Reading a Mixed Surface: Binder Swaps Against a Transposase

How does a small helical protein hold a surface that is greasy in one spot and charged in the next? The site here offers exposed nonpolar side chains, acids that call for positive partners, and bases that call for the reverse. The target is an IS200/IS605 family transposase from an unclassified Chamaesiphon, possibly a single domain of it. The binder is a minibinder of 94 residues.

All structures and binding outcomes here are computed from predicted interfaces; nothing has been measured.

Target sequence: MPSNFTRIYIHHIWSTWDRQPMLIPEVRDAVYKVIREECKSLKCEVIRIGGISDHIHLLATLNPTISLADFVKQVKGSSSHFINQEIQPDFLFKWQGSYGALTVSKSGVDDLCEYIDGQEEHHRRKSLIPDWEPI
Starting binder sequence: QETPEPLSVRAFQAINKLMKAKAKSNPNLSEEEYEKRMEELSKIGSKIMKEIIAEVEKLVENQPEGESDEELMEKLEKVYNEKMEEFKELLEKQ

Predicted structure:
Amino acid sequence: MPSNFTRIYIHHIWSTWDRQPMLIPEVRDAVYKVIREECKSLKCEVIRIGGISDHIHLLATLNPTISLADFVKQVKGSSSHFINQEIQPDFLFKWQGSYGALTVSKSGVDDLCEYIDGQEEHHRRKSLIPDWEPI
Amino acid sequence: QETPEPLSVRAFQAINKLMKAKAKSNPNLSEEEYEKRMEELSKIGSKIMKEIIAEVEKLVENQPEGESDEELMEKLEKVYNEKMEEFKELLEKQ
């Protein structure tokens, strides 16, 4: 079997249903944990996760054996299921159906990681980068 | 040294706690009836949340030059208190 070389970075963006601030701290921590576990099982390396109460940013590698749509469906589905079955917050957790996905160059990874790490500050200061907030 | 929770998060948590308490005030509901009741209440809660978010965005966007963060926070707390009272009144009618 020939070996392949791929280095594909995808910046994923998802929002909660109706942009409601559902990612309260305990839900947010659990969602991030599930996303990391699902990415591992899908052979997609998580580089950074961040966001605020109504959306997330995920920077991860793409396993070329799975489509973007199937990746997002699996990770959204597993995380929402876990929250509603195991965490059971005072509301029904639900993702919006749409998603954003952008390619990222290797040279752009560090800048995006800083942007992801600073999500609360960027939203508070109105210092958002529009190309990285497609939805 | 934790960062303050955004007002929208505080409001969301409070609204959902109140809706849950309201739905549970009738202990004879089946699980299906409870879920339908929560769905009905959530329409009211969602409307209030959208209004809070819009008013917060308006106040932050239109903050006068020279206004302190403390003054802005006082305006935001007023929005929170007024909307929470409006929500409680709407729940009483349910």
């Amino acid at each position: 079997m020939p070996s392949n070389f791929t280095r594909i970075y995808i910046h994923h963006i998802w929002s909660t249903w109706d942009r409601q601030p559902m990612l309260i701290p305990e839900v947010r921590d659990a969602v991030y944990k599930v996303i990391r576990e699902e990415c591992k099982s899908l052979k997609c390396e998580v580089i950074r996760i961040g966001g605020i109460s109504d959306h997330i940013h995920l920077l991860a590698t793409l396993n070329p054996t799975i489509s973007l749509a199937d990746f997002v469906k699996q990770v959204k589905g597993s995380s929402s299921h876990f929250i509603n079955q195991e965490i059971q917050p005072d509301f029904l957790f639900k993702w919006q159906g749409s998603y954003g996905a952008l390619t990222v160059s290797k040279s752009g990874v560090d800048d995006l990681c800083e942007y992801i790490d600073g999500q609360e500050e960027h939203h508070r200061r109105k210092s958002l980068i529009p190309d990285w907030e497609p939805i | 040294q934790e960062t303050p929770e955004p007002l929208s998060v505080r409001a969301f948590q409070a609204i959902n706690k109140l809706m849950k308490a309201k739905a549970k005030s009738n202990p004879n509901l089946s699980e299906e009836e409870y879920e339908k009741r929560m769905e009905e209440l959530s329409k009211i809660g969602s409307k209030i949340m959208k209004e809070i978010i819009a008013e917060v965005e308006k106040l932050v966007e239109n903050q006068p030059e020279g206004e302190s963060d403390e003054e802005l926070m006082e305006k935001l707390e007023k929005v929170y208190n007024e909307k929470m009272e409006e929500f409680k009144e709407l729940l009483e009618k349910q």

On the target, loop residues Trp17 to Met22, Ile24, Asp90 and Phe91 form much of the site, with Ser53, Glu120, Arg124 and Lys126 nearby. The binder's helices 1 and 2 do most of the touching. Each mutant below is compared with the current lead, which changes only when a mutant is predicted to bind better.

Problem: On helix 2, does arginine in place of Ser46 reduce the binder's predicted affinity for the target?

Solution: No, it is predicted to raise it, by a large margin, and this mutant becomes the current lead. Ser46 hydrogen-bonds to the target's Asp18. Arg46 forms a salt bridge with Asp18 and also lies against Trp17 and Gln20. A long, positive side chain likely suits this acidic spot better than a short neutral one.

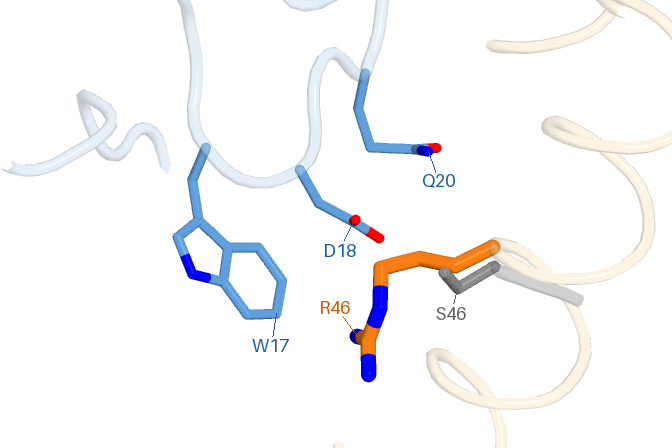
Arginine in place of Ser46, with the old side chain gray, the new one orange, and target residues Trp17, Asp18 and Gln20 blue. In every panel, a dashed line is a polar contact in that particular model; the text follows the consensus of the predictions, so the two can differ.

Problem: Does glutamate in place of Asn16, on helix 1, weaken or strengthen the predicted association with the target?

Solution: It weakens it greatly, by prediction, so the lead stays. Asn16 sits against the target's Asp90 and Phe91. With Glu16 the model finds no clear placement for the binder. Bringing a negative charge up to Asp90 probably causes repulsion.

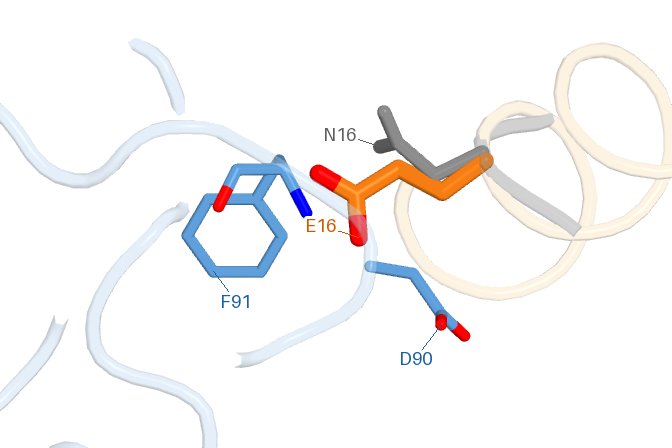
Glutamate in place of Asn16, laid onto the earlier design's pose, near target residues Asp90 and Phe91.

Problem: Is the effect of tryptophan in place of Gln13, on helix 1, on predicted affinity positive, negative, or null?

Solution: Negative, and strongly so; the lead is kept. Gln13 rests on the target's Ile24, a contact that no longer appears dependably once Trp13 is in place. The likely trouble is size: the indole is much bulkier than the side chain it replaces.

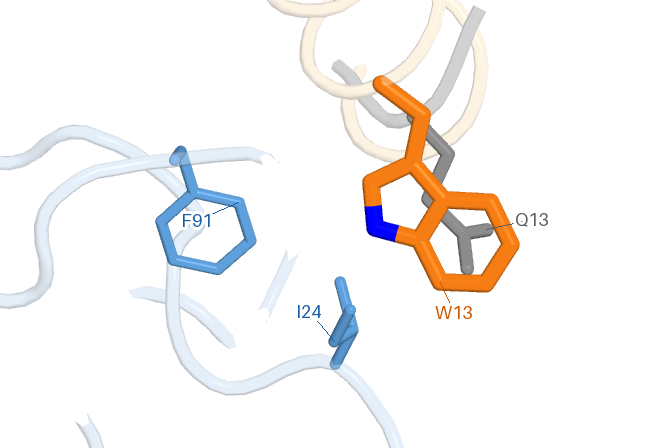
Tryptophan in place of Gln13, near target residues Ile24 and Phe91.

Problem: Is the mutant with tyrosine in place of Met49, on helix 2, worth synthesizing if the goal is a gain in predicted affinity?

Solution: No, it is expected to bind much worse, and the lead holds. Tyr49 still covers the target's Pro21 and even adds Gln20, but the whole pose shifts. Pro4 loses Arg124 and Glu5 loses its hydrogen bonds to Ser53. A bulky ring here may cost more elsewhere than it gains locally.

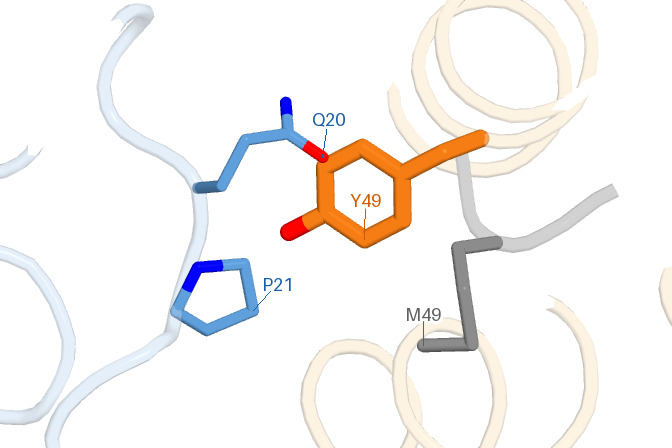
Tyrosine in place of Met49, near target residues Gln20 and Pro21.

Problem: What is the verdict on a double swap, asparagine in place of Glu5 on helix 1 and glutamate in place of Asp69 on helix 3?

Solution: Detrimental, by prediction, though not drastically; the lead remains. Glu5 has a salt bridge with the target's Arg28 and hydrogen bonds to Ser53; neutral Asn5 keeps only a hydrogen bond to Ser53. Asp69 pairs with Arg124, and Glu69 holds nothing steadily. Lost charge pairing may explain the drop, but the two swaps can't be separated.

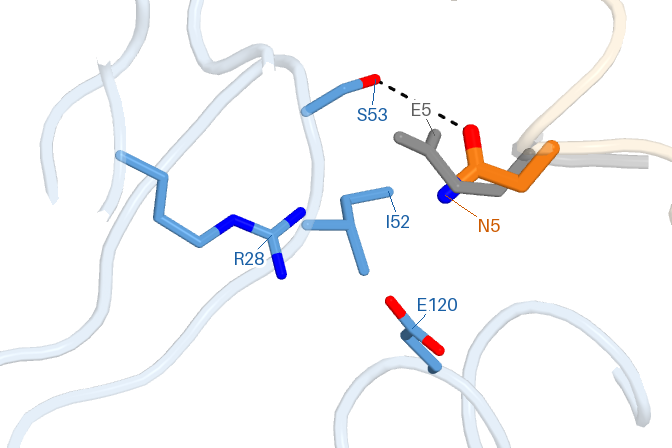
Asparagine in place of Glu5, near target residues Arg28, Ile52, Ser53 and Glu120.

Problem: Is it true that alanine in place of Pro4, at the start of helix 1, would leave predicted binding to the target unaffected?

Solution: Yes, essentially unaffected, so the lead does not change. Pro4 touches the target's Arg124 and Ala4 has no lasting contact. That touch apparently contributes little to the prediction.

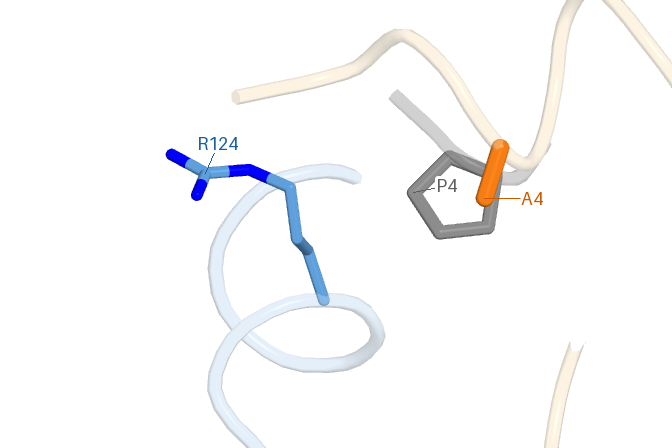
Alanine in place of Pro4, near target residue Arg124.

Problem: Does glutamine in place of Lys50, on helix 2, reduce the binder's predicted affinity for the target?

Solution: Yes, it reduces it sharply, and the lead stands. Lys50 makes a salt bridge with the target's Asp18; Gln50 manages a hydrogen bond to the same residue. Glu5 also loses its hydrogen bonds to Ser53. Glutamine is polar but uncharged, so it probably answers the aspartate less well.

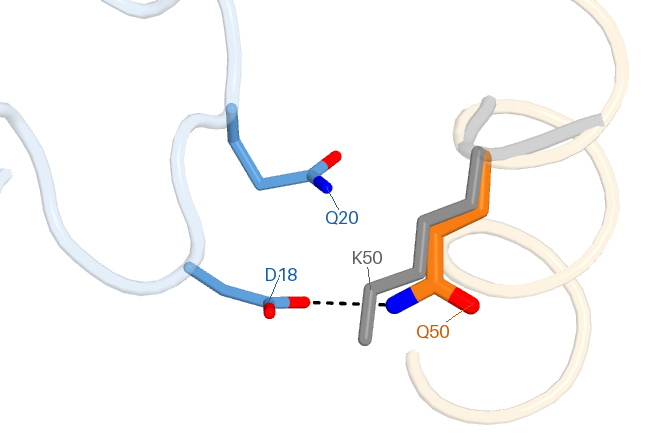
Glutamine in place of Lys50, near target residues Asp18 and Gln20.

Problem: Does glutamate in place of Lys20, near the end of helix 1, weaken or strengthen the modelled association?

Solution: It weakens it, again by a wide predicted margin, and the lead is unchanged. Lys20 forms a salt bridge with the target's Asp90. Glu20 reverses the charge, which likely turns attraction into repulsion, and the model loses track of how the binder sits.

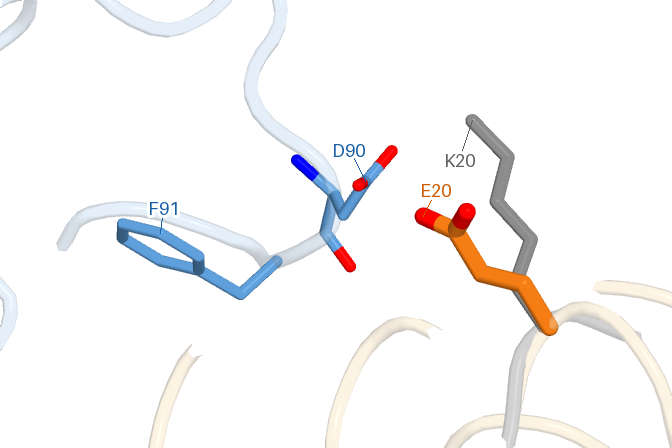
Glutamate in place of Lys20, laid onto the earlier design's pose, near target residues Asp90 and Phe91.

Problem: On helix 2, is the effect of arginine in place of Met38 together with leucine in place of Glu61 on predicted affinity positive, negative, or null?

Solution: Negative, to a clear but not extreme degree; the lead stays put. Arg38 gains a hydrogen bond to the backbone of the target's Asp90, and Leu61 still lies against Lys126 as Glu61 does. Arg46 loses some contact with Asp18. These contacts don't really explain the decline, nor say which swap is responsible.

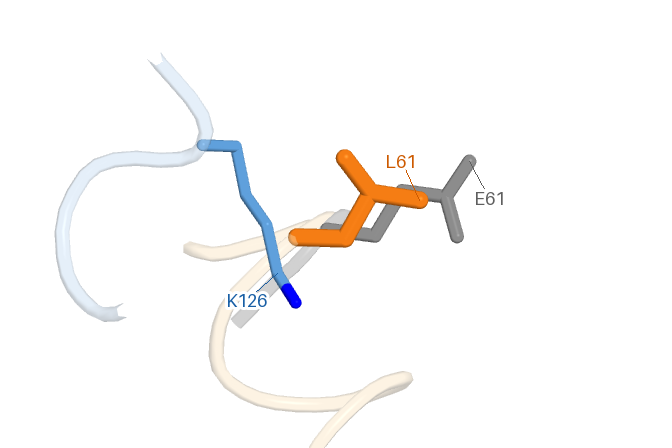
Leucine in place of Glu61, near target residue Lys126.

Problem: Is the mutant with tyrosine in place of Phe12, on helix 1, worth synthesizing in the hope of stronger predicted binding?

Solution: No, it is predicted to bind far worse, so the lead is retained. Tyr12 touches the same target residues as Phe12: Gln20, Pro21, Met22 and Phe91. What differs is an added hydroxyl, perhaps unwelcome in a largely nonpolar patch. Contacts from Thr3 and Pro4 to Arg124 also disappear.

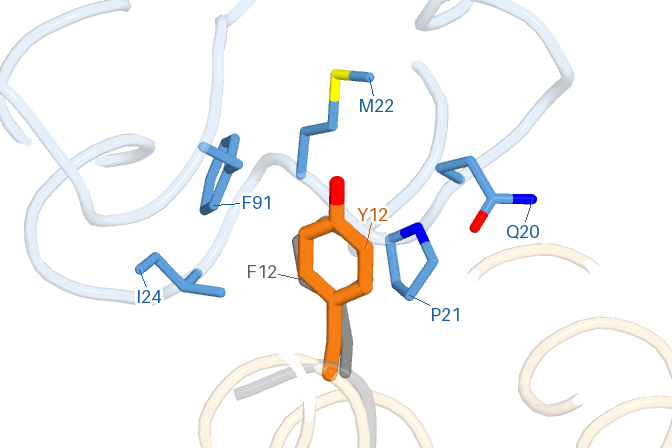
Tyrosine in place of Phe12, near target residues Gln20, Pro21, Met22, Ile24 and Phe91.

Problem: What is the verdict on glutamate in place of Pro6, on helix 1?

Solution: Beneficial, by prediction, and this mutant becomes the current lead. Neither Pro6 nor Glu6 has a steady contact with the target. Elsewhere Met49 gains Gln20, while Thr3 loses Arg124. The contacts leave the improvement largely unexplained.

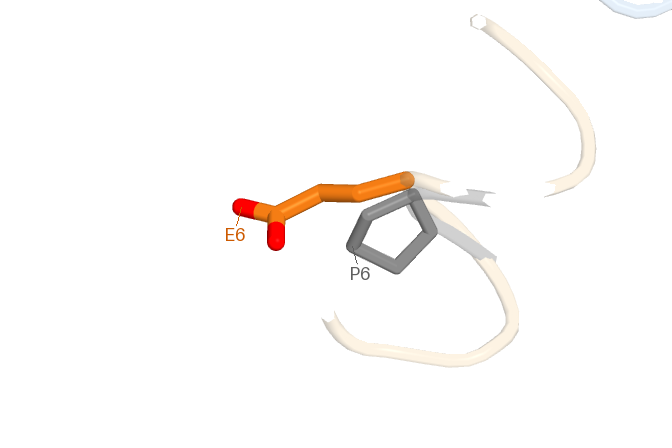
Glutamate in place of Pro6, with no target residue close enough to be drawn.

Problem: Is it true that lysine in place of Glu61, on helix 2, would leave predicted binding unaffected?

Solution: Yes, it is about the same, and the lead carries on. Both residues lie against the target's Lys126 and hydrogen-bond to it through their own backbone. Since the backbone bond doesn't depend on side-chain charge, that may be why the reversal matters little.

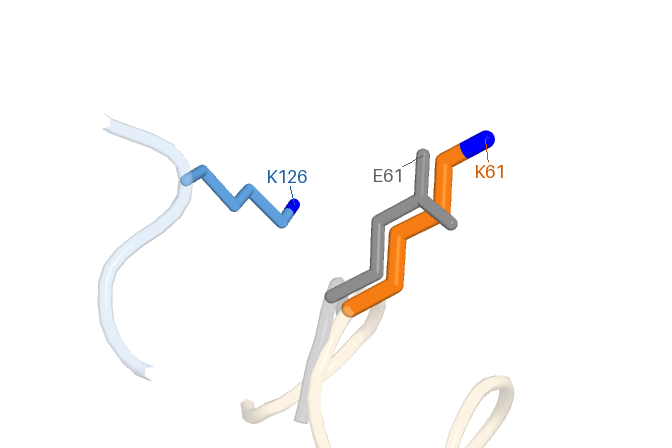
Lysine in place of Glu61, near target residue Lys126.

Problem: Does asparagine in place of Met49 reduce the binder's predicted affinity for the target?

Solution: Yes, it reduces it clearly, leaving the lead as it was. Met49 covers the target's Gln20 and Pro21, whereas Asn49 only grazes Gln20. The shorter, polar side chain likely gives up nonpolar contact with the proline.

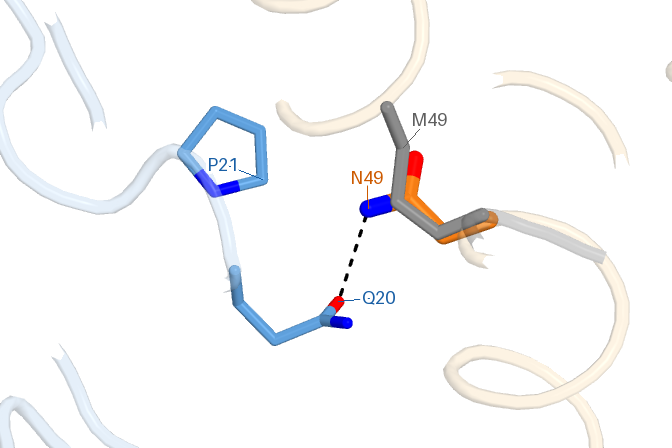
Asparagine in place of Met49, near target residues Gln20 and Pro21.

Problem: Does leucine in place of Arg46 combined with arginine in place of Met49 weaken or strengthen the predicted association?

Solution: It weakens it severely, and the lead persists. The lead has Arg46 bridging to the target's Asp18 and Met49 lying on Pro21; in the mutant, no dependable interface remains. Losing the positive charge at position 46 is a plausible cause, but the pair doesn't show how much each swap contributes.

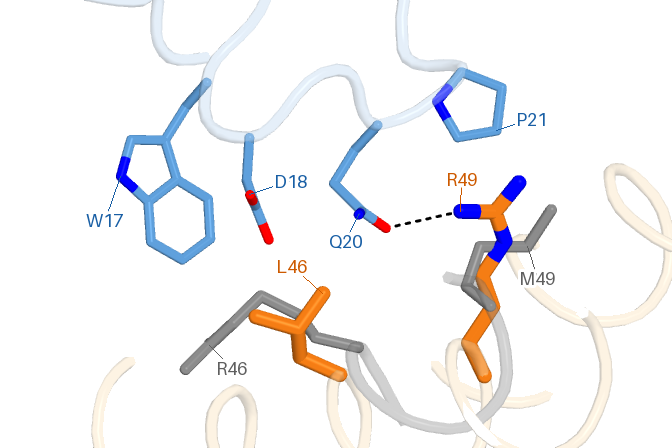
Leucine in place of Arg46 and arginine in place of Met49, near target residues Trp17, Asp18, Gln20 and Pro21.

Problem: Is the effect of valine in place of Ile53 plus glutamine in place of Glu57, both on helix 2, on predicted affinity positive, negative, or null?

Solution: Null, as far as the model can tell, so the lead is not replaced. Ile53 only brushes the target's Arg19 and Pro21, and Glu57 only brushes Arg19. The new residues lose even that, so there was probably little to lose.

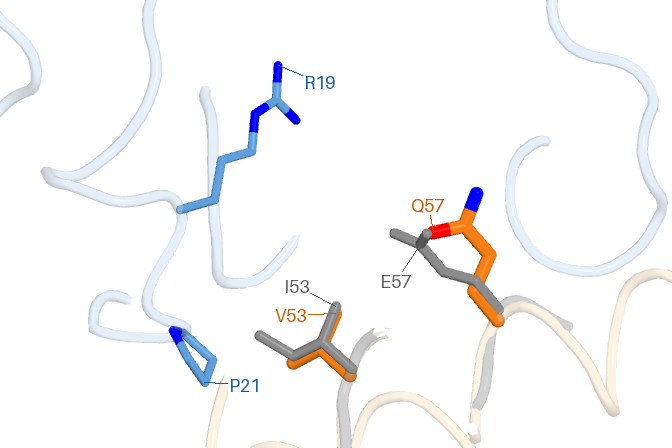
Valine in place of Ile53 and glutamine in place of Glu57, near target residues Arg19 and Pro21.

Problem: Is a mutant with lysine in place of Ser8, on helix 1, and methionine in place of Ile53 worth synthesizing if higher predicted affinity is the aim?

Solution: Yes, likely worth it: predicted binding improves, and this mutant becomes the current lead. Met53 settles more firmly on the target's Pro21 than Ile53 does, perhaps because its side chain is longer. Lys8 has only the same faint touch on Pro21 as Ser8. The swaps arrive together, so neither can claim the gain.

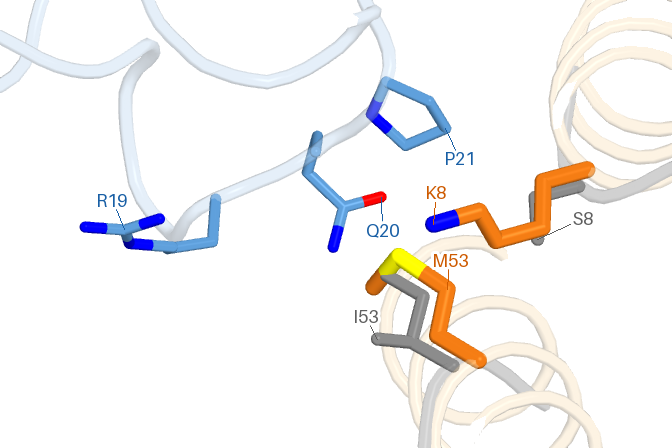
Methionine in place of Ile53 and lysine in place of Ser8, near target residues Arg19, Gln20 and Pro21.

Problem: What is the verdict on glycine in place of Phe12 along with asparagine in place of Asp69?

Solution: Detrimental, with a large predicted loss; the lead is kept. Gly12 has no side chain to cover the target's Gln20, Pro21, Met22 and Phe91, and neutral Asn69 cannot pair with Arg124 as Asp69 does. Either loss could contribute, and the model finds no settled pose.

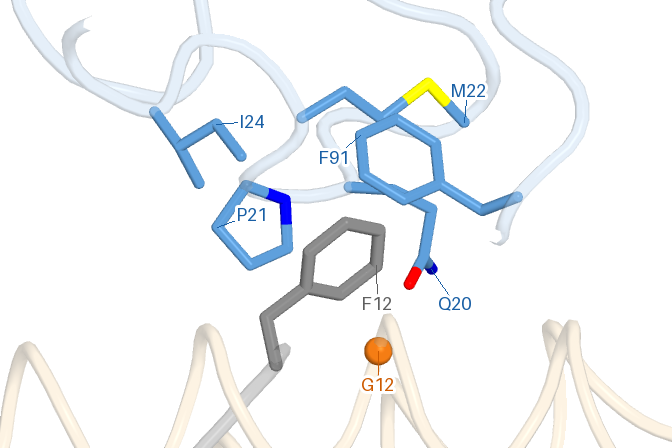
Glycine in place of Phe12, near target residues Gln20, Pro21, Met22, Ile24 and Phe91.

Problem: Is it true that alanine in place of Phe12, on its own, would leave predicted binding unaffected?

Solution: No, binding is expected to drop heavily, and the lead survives. This swap isolates position 12: trimming the ring to a methyl group is enough to lose the modelled interface. The small side chain probably leaves the patch around Pro21 and Phe91 poorly covered.

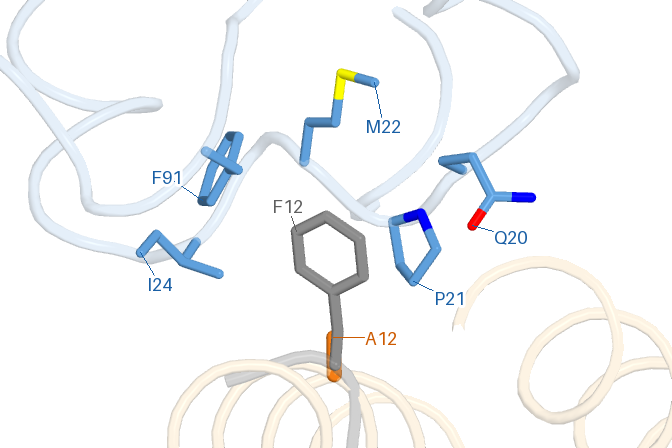
Alanine in place of Phe12, near target residues Gln20, Pro21, Met22, Ile24 and Phe91.

Problem: On helix 1, does arginine in place of both Glu5 and Asn16 reduce the binder's predicted affinity?

Solution: Yes, it reduces it by a wide margin, so the lead stays. Arg5 bridges to the target's Glu120 but gives up Glu5's hydrogen bonds to Ser53. Arg16 bridges to Glu26 and Asp90. Contacts from Pro4 to Arg124 and Val9 to Ile24 vanish. The new charge pairs apparently don't repay the losses, though the swaps can't be judged separately.

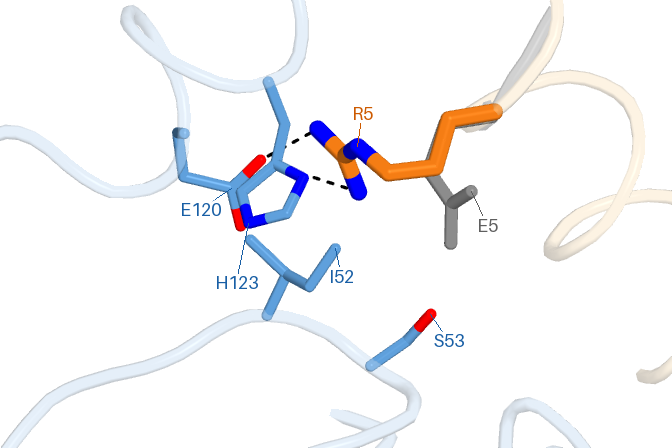
Arginine in place of Glu5, with the old binder laid onto the new pose, near target residues Ile52, Ser53, Glu120 and His123.

The best design overall is therefore the mutant with Lys8 and Met53, which also carries Arg46 and Glu6 from earlier leads. Its predicted binding is far better than the starting design's.

Final binder sequence: QETPEELKVRAFQAINKLMKAKAKSNPNLSEEEYEKRMEELSKIGRKIMKEIMAEVEKLVENQPEGESDEELMEKLEKVYNEKMEEFKELLEKQ

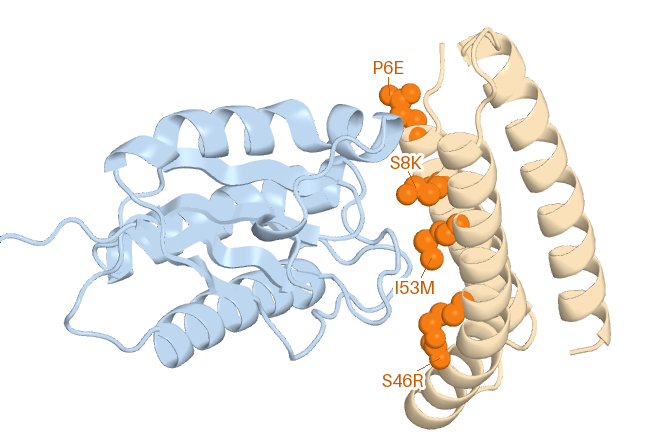
The whole final complex, with the target pale blue, the binder pale orange, and side chains that differ from the start as orange spheres.

What does this target want from a binder? The predictions favor an aromatic, fully nonpolar anchor at position 12, over Gln20, Pro21, Met22 and Phe91: phenylalanine is predicted to outperform tyrosine and alanine. Beside it, Met49 is predicted to suit Gln20 and Pro21 better than tyrosine or asparagine.

Around that core, they favor positive charge facing the target's acids: Arg46 and Lys50 at Asp18, Lys20 at Asp90. Neutral glutamine at 50 and negative glutamate at 20 both fare much worse in the model. Asn16 and Gln13 are best left alone on this evidence, with glutamate to be avoided at 16 and tryptophan at 13.

At the edge, Glu5 with Ser53 and Asp69 with Arg124 look worth keeping, but more tentatively, since their swaps were only tried in company. Positions 4 and 61 tolerate the single swaps tried. Glu6 helps the prediction for reasons the contacts don't reveal, and Lys8 and Met53 help it as a pair.